# Fitting a minibinder to a HicB-like antitoxin

This site poses a mixed chemical problem: a binder must accommodate a strand edge with backbone groups open to hydrogen bonding, an aromatic side chain, and a neighbouring helix and loops rich in carboxylates. The target is a bacterial protein containing a HicB-like antitoxin domain, and the binder has 87 residues. All structures and outcomes here are computed predictions, unconfirmed by experiment.

Target sequence: MKYVIIIHKDSESDYGVTVPDLPGCFSAGSTLDEAIENTREAIECHLEGLLLDGESVPAPLPVEIHQLNPNYLGGTWSTIHLDFNDENFHYLISTS

Starting binder: SLTRREKGRELSKYIKEVLKERGIVTRISLMPINDSASKRVLAQFLELIKSKAPSPKLKRKLQNYIEEVLKKGAKFSEVIEFLEKLN

Binder residues 29 to 31 form a strand that pairs with the target around its Phe26. The binder's first helix and Arg27 face the acidic helix, while the loop after the strand and the second helix reach target His8, Asp14, Thr18 and Pro23. Each trial makes one swap in the baseline, the best design so far, and only an improvement is carried forward.

## Arg5Asn

Arg5Asn leaves predicted affinity about the same. In the first helix, arginine forms salt bridges with target Glu44 and Glu48 and rests against Cys45, whereas asparagine only grazes target Glu41. These bridges appear dispensable, perhaps because water competes well for the charges.

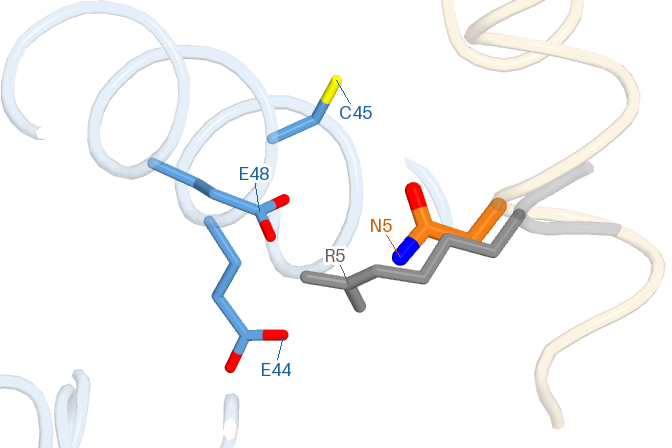
Arg5Asn, with the old side chain gray, the new one orange, and target Glu44, Cys45 and Glu48 blue. These views use one predicted model apiece and draw its polar contacts as dashes; the description keeps to bonds found in a majority of the models.

## Leu48Pro

With Leu48Pro, the design is predicted to bind more weakly. Leucine in the second helix lies against target Pro23 and Phe26, which proline hardly reaches. Proline also lacks a backbone NH, so it may disturb the helix as well as cover less nonpolar surface.

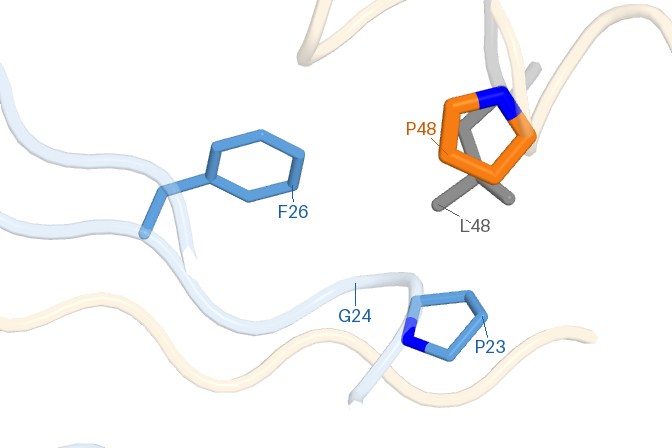
Leu48Pro beside target Pro23, Gly24 and Phe26.

## Arg4Thr

The predicted effect of Arg4Thr is neutral. Threonine keeps this first-helix position against target Glu41 but gives up a salt bridge to Glu34 and a hydrogen bond to Asn38, suggesting that neither contributes much.

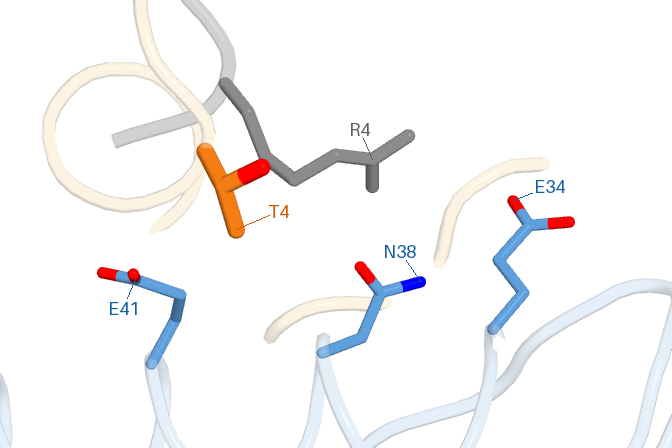
Arg4Thr with target Glu34, Asn38 and Glu41.

## Phe45Leu

Phe45Leu makes little difference to the modelled interface. Both side chains reach from the second helix to target Phe26, so this contact does not seem to require an aromatic partner.

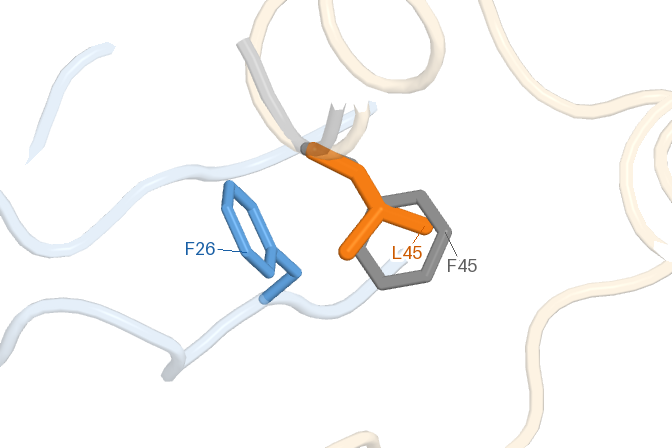
Phe45Leu next to target Phe26.

## Gln44Asn

Predicted affinity rises with Gln44Asn, which enters the baseline. From the second helix, glutamine hydrogen-bonds to target His8, Thr18 and the Asn71 backbone, and touches Tyr72. Asparagine, one methylene shorter, keeps only the Thr18 bond, while binder Ser38 switches its hydrogen bond from target Asp10 to the His8 backbone. The shorter amide may let this region settle better, but the contacts alone do not explain the gain.

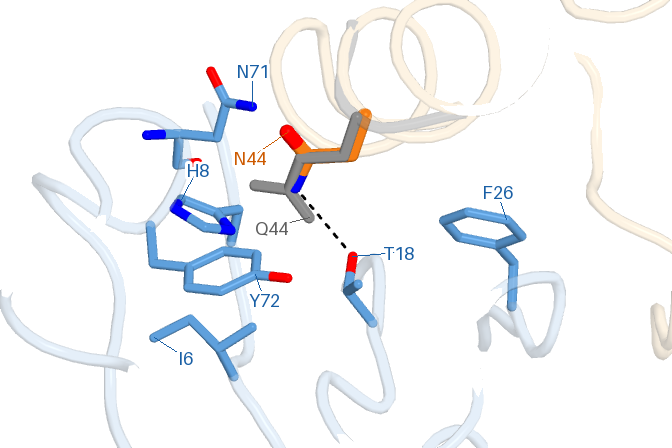
Gln44Asn among target His8, Thr18, Asn71 and Tyr72.

## Arg27Tyr

Arg27Tyr is expected to reduce affinity sharply. Like arginine, tyrosine at this loop position lies along target His46, Gly49 and Leu50, but it trades salt bridges with Asp53 and Glu55 for a hydrogen bond and packing with Asp53. A neutral hydroxyl is probably a poor substitute for positive charge beside these carboxylates.

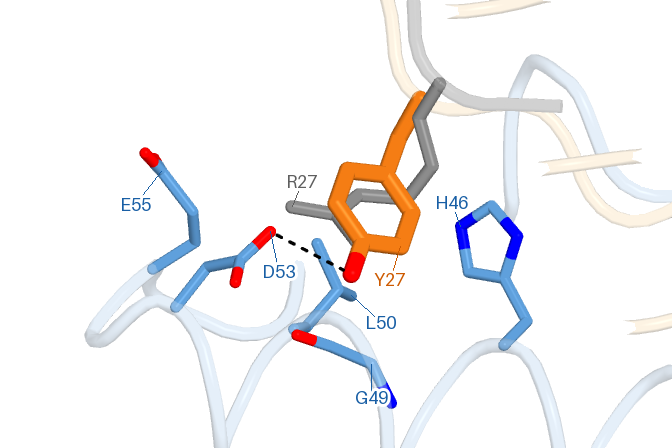
Arg27Tyr with target His46, Gly49, Leu50, Asp53 and Glu55.

## Arg40Asn

Predicted affinity holds steady with Arg40Asn. Arginine, early in the second helix, touches target His8 and Asn71, while asparagine reaches only His8. Neither length nor charge appears necessary here.

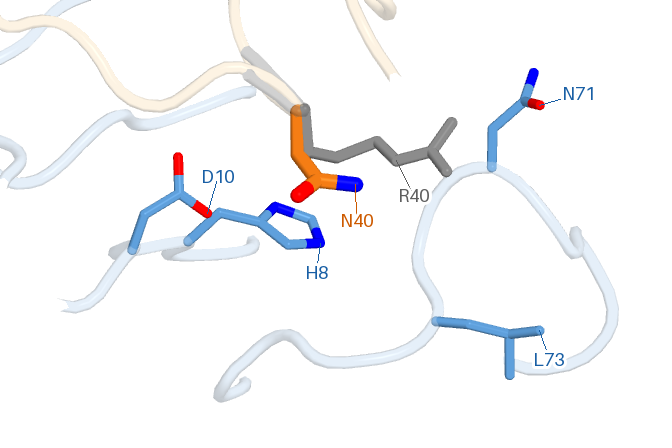
Arg40Asn near target His8, Asp10, Asn71 and Leu73.

## Ser36Leu

The Ser36Leu variant is predicted to bind about as tightly as the baseline. This loop residue shifts its packing from target Asp14 to Ser13 but retains its backbone hydrogen bond with Asp14. A bond between main chains can survive a side-chain swap, which may explain the tolerance.

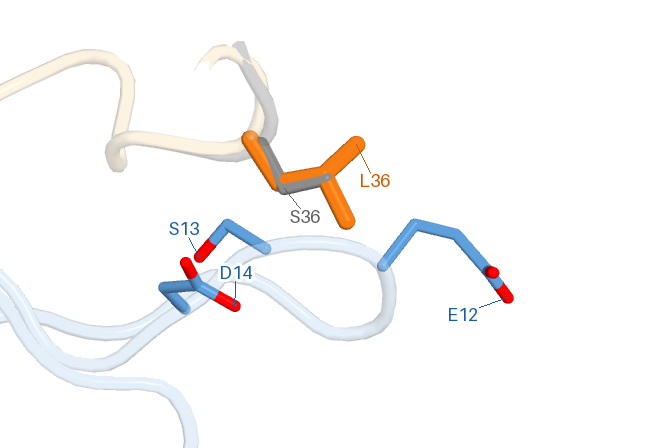
Ser36Leu alongside target Glu12, Ser13 and Asp14.

## Leu48Tyr

The modelled interface improves with Leu48Tyr, and the swap joins Asn44 in the baseline. Tyrosine preserves leucine's contacts with target Pro23 and Phe26 and extends them to Gly24. Its broad ring probably covers this patch more fully, consistent with the poorer result for proline, which scarcely meets it.

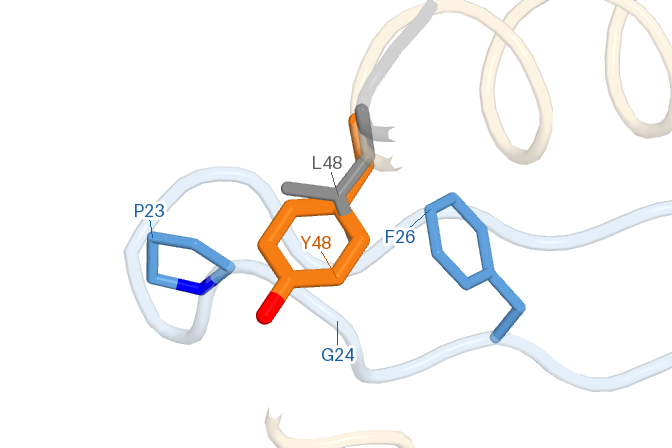
Leu48Tyr beside target Pro23, Gly24 and Phe26.

## Arg40Gln

Arg40Gln has no appreciable predicted effect. Glutamine stays against target His8 and replaces arginine's packing against Asn71 with a hydrogen bond to that residue's backbone. A new hydrogen bond need not help, since its partners must give up bonds to water.

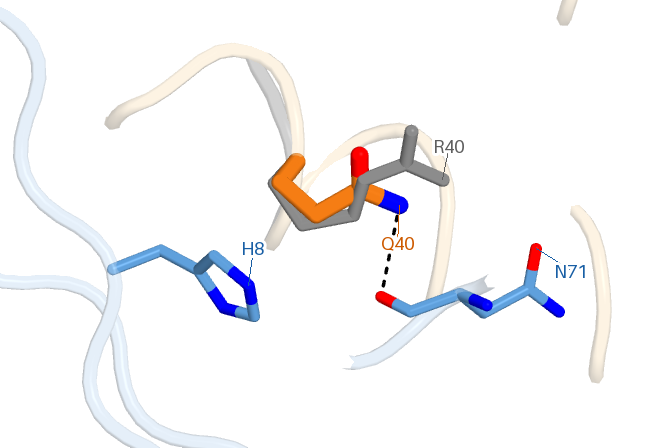
Arg40Gln with target His8 and Asn71.

## Leu30Gln

Predicted affinity falls steeply with Leu30Gln. Leucine sits in the binder's strand against target Phe26. The variant cannot be placed reliably on the target, so its contacts are unknown. A polar amide plausibly disrupts hydrophobic packing that supports the strand.

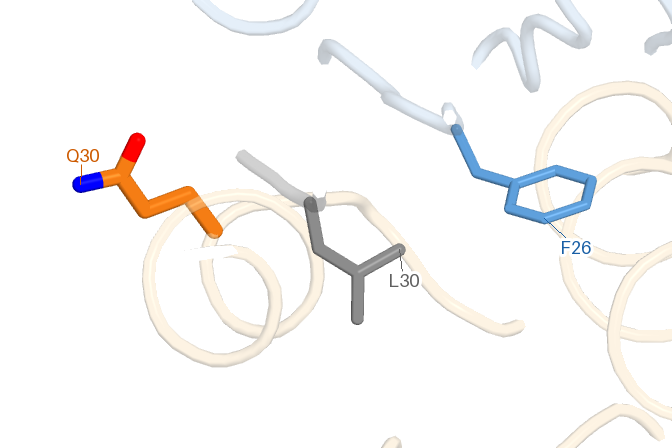
Leu30Gln near target Phe26, with the variant laid onto the earlier design's pose.

## Arg4Ser

Arg4Ser is expected to leave affinity essentially unchanged. In this baseline, arginine hydrogen-bonds to target Asn38 and pairs with Glu41, whereas serine makes no lasting contact. Together with the threonine result, this suggests that position 4 carries little of the interface.

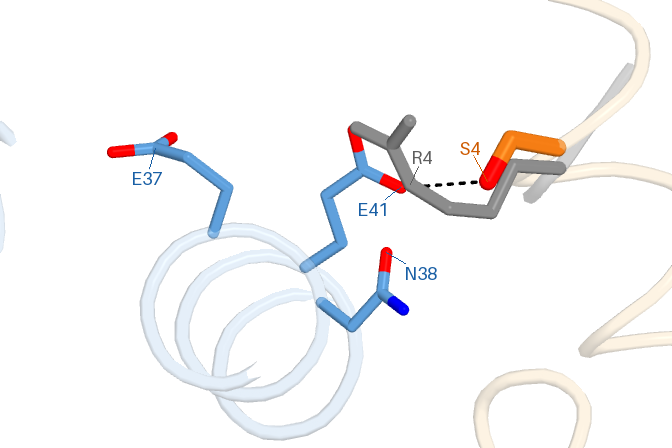
Arg4Ser with target Glu37, Asn38 and Glu41.

## Leu30Met

With Leu30Met, the modelled interface is about as good as before. Methionine takes over leucine's contact with target Phe26. It resembles glutamine in size and flexibility, so their different outcomes point to hydrophobicity as the requirement at this strand position.

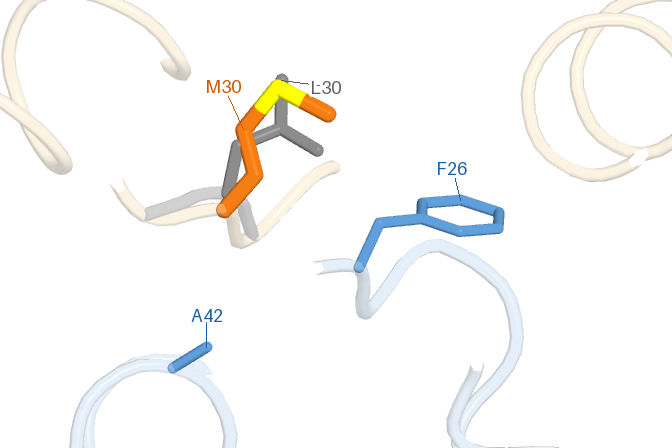
Leu30Met near target Phe26 and Ala42.

## Arg40Asn with Tyr48 present

On the current baseline, the predicted effect of Arg40Asn is again neutral. Asparagine keeps the contact with target His8 and loses the one with Asn71, just as it does before binder Tyr48 is introduced.

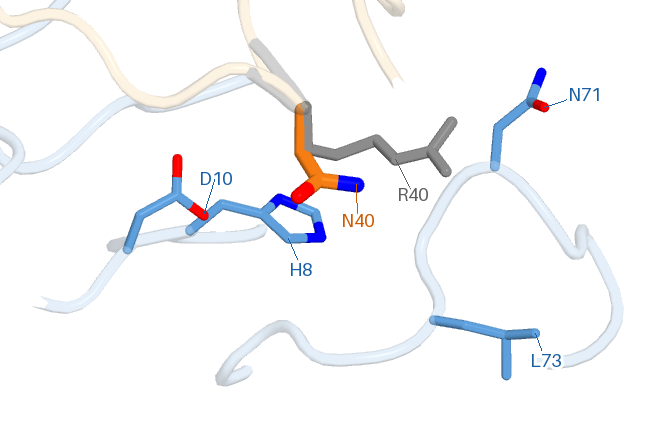
Arg40Asn among target His8, Asp10, Asn71 and Leu73.

## Ser1Arg

Ser1Arg has a negative predicted effect. Serine at the binder's N terminus only brushes target Glu41, and arginine finds no stable partner. The contacts do not explain the decline, but extra positive charge near an acidic surface is evidently no guarantee of improvement.

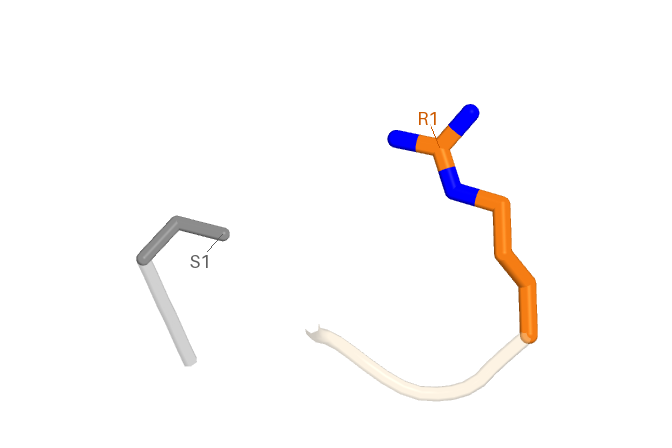
Ser1Arg, with the old binder laid onto the new pose and no target residue close enough to draw.

## Ser38Tyr

The modelled interface deteriorates with Ser38Tyr. This loop serine touches target His8 and hydrogen-bonds to its backbone. Tyrosine loses the bond and spreads across target His8, Lys9, Asp10 and Ser13. The same bond disappears harmlessly in the first Arg40Asn trial, so the bulk of a ring in this polar corner is the likelier problem.

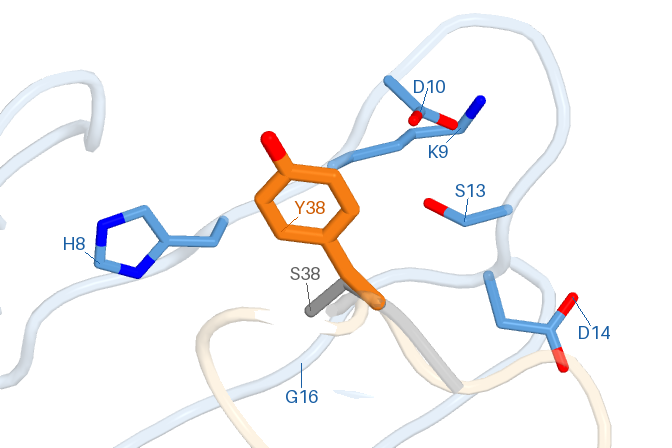
Ser38Tyr beside target His8, Lys9, Asp10 and Ser13.

## Arg27Tyr with Tyr48 present

On this baseline too, the Arg27Tyr variant is predicted to bind far more weakly. Tyrosine retains the packing against target His46 and Leu50 and the hydrogen bond to the Gly49 backbone. The salt bridges to target Asp53 and Glu55 vanish, strengthening the inference that charge matters here.

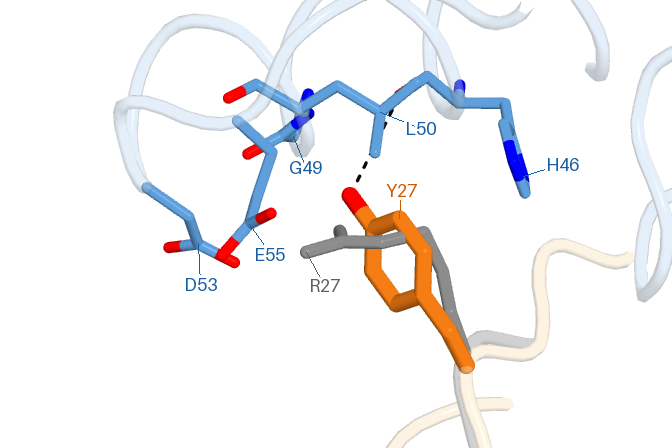
Arg27Tyr near target His46, Gly49, Leu50, Asp53 and Glu55.

## Ser29Thr

Predicted affinity hardly moves with Ser29Thr. Threonine preserves the strand's backbone bonds to target Gly24 and Phe26 and the hydrogen bond to His46. With its extra methyl group it also reaches target Ala42 and Cys45, to no evident advantage, so serine stays.

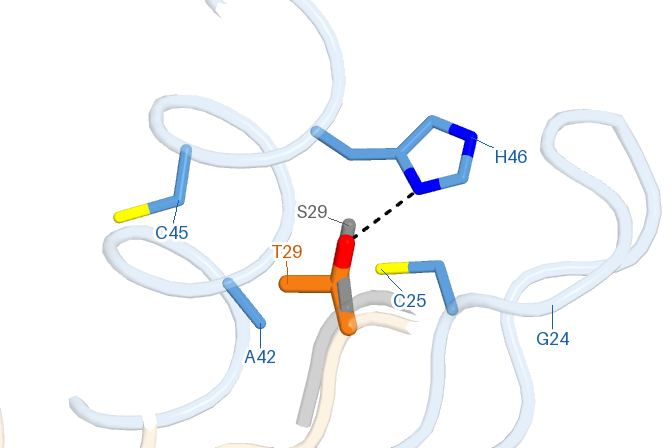
Ser29Thr with target Gly24, Cys25, Ala42, Cys45 and His46.

## Pro32Gly

Pro32Gly is expected to enhance affinity and is carried forward. Proline, just past the binder's strand, has no persistent target contact, and glycine only skims target Asp14, Ala28 and Asn38. Among other shifts, however, binder Met31 gains a backbone hydrogen bond with target Ala28 and contact with Cys45, and binder Ile33 moves from target Ala28 to Phe26. Replacing the rigid proline probably frees the backbone to extend the strand pairing.

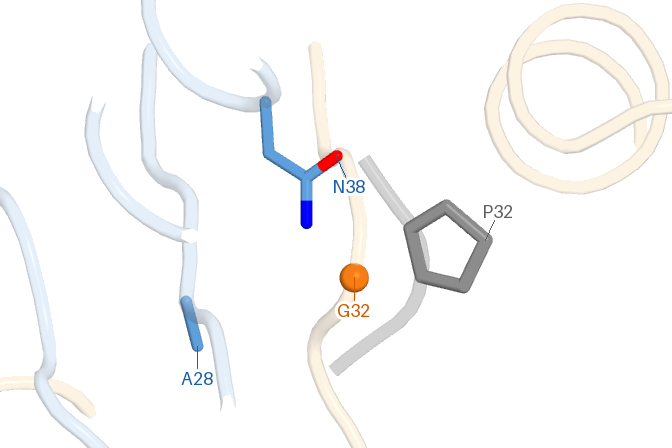
Pro32Gly next to target Ala28 and Asn38.

## Pro32Gly/Gln44Asn/Leu48Tyr

The best design overall combines these three swaps and is predicted to bind far more tightly than the start, with a confidently modelled interface.

Final binder: SLTRREKGRELSKYIKEVLKERGIVTRISLMGINDSASKRVLANFLEYIKSKAPSPKLKRKLQNYIEEVLKKGAKFSEVIEFLEKLN

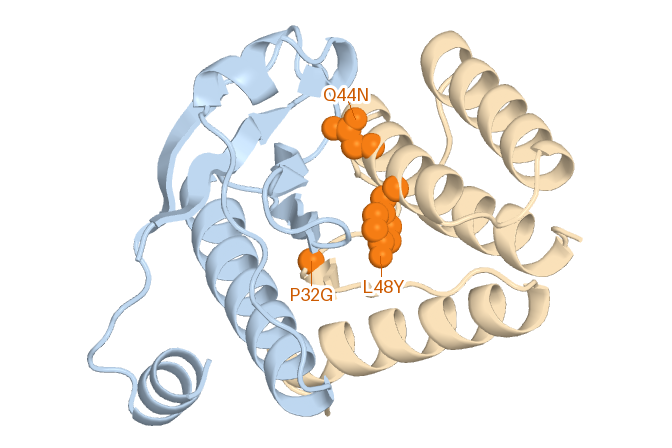
The whole final complex, with the target pale blue, the binder pale orange, and the side chains that differ from the start as orange spheres.

## What this target wants from a binder

The predictions favor a binder strand paired with the target backbone at Gly24, Phe26 and Ala28. On the binder, serine or threonine suits position 29, leucine or methionine suits 30, and flexible glycine is preferred to proline at 32. Target Phe26 calls for hydrophobic neighbours, including phenylalanine or leucine at binder position 45 and, best of those tried, tyrosine at 48.

On either side, the predictions favor binder Arg27 facing target Asp53 and Glu55, a small residue at binder position 38, and the short amide of binder Asn44 bonded to target Thr18. Binder positions 4, 5, 36 and 40 tolerate the individual swaps tried. The changes to avoid in the binder, by the same predictions, are loss of charge at 27, a polar amide at 30, a bulky ring at 38, proline at 48 and arginine at the N terminus.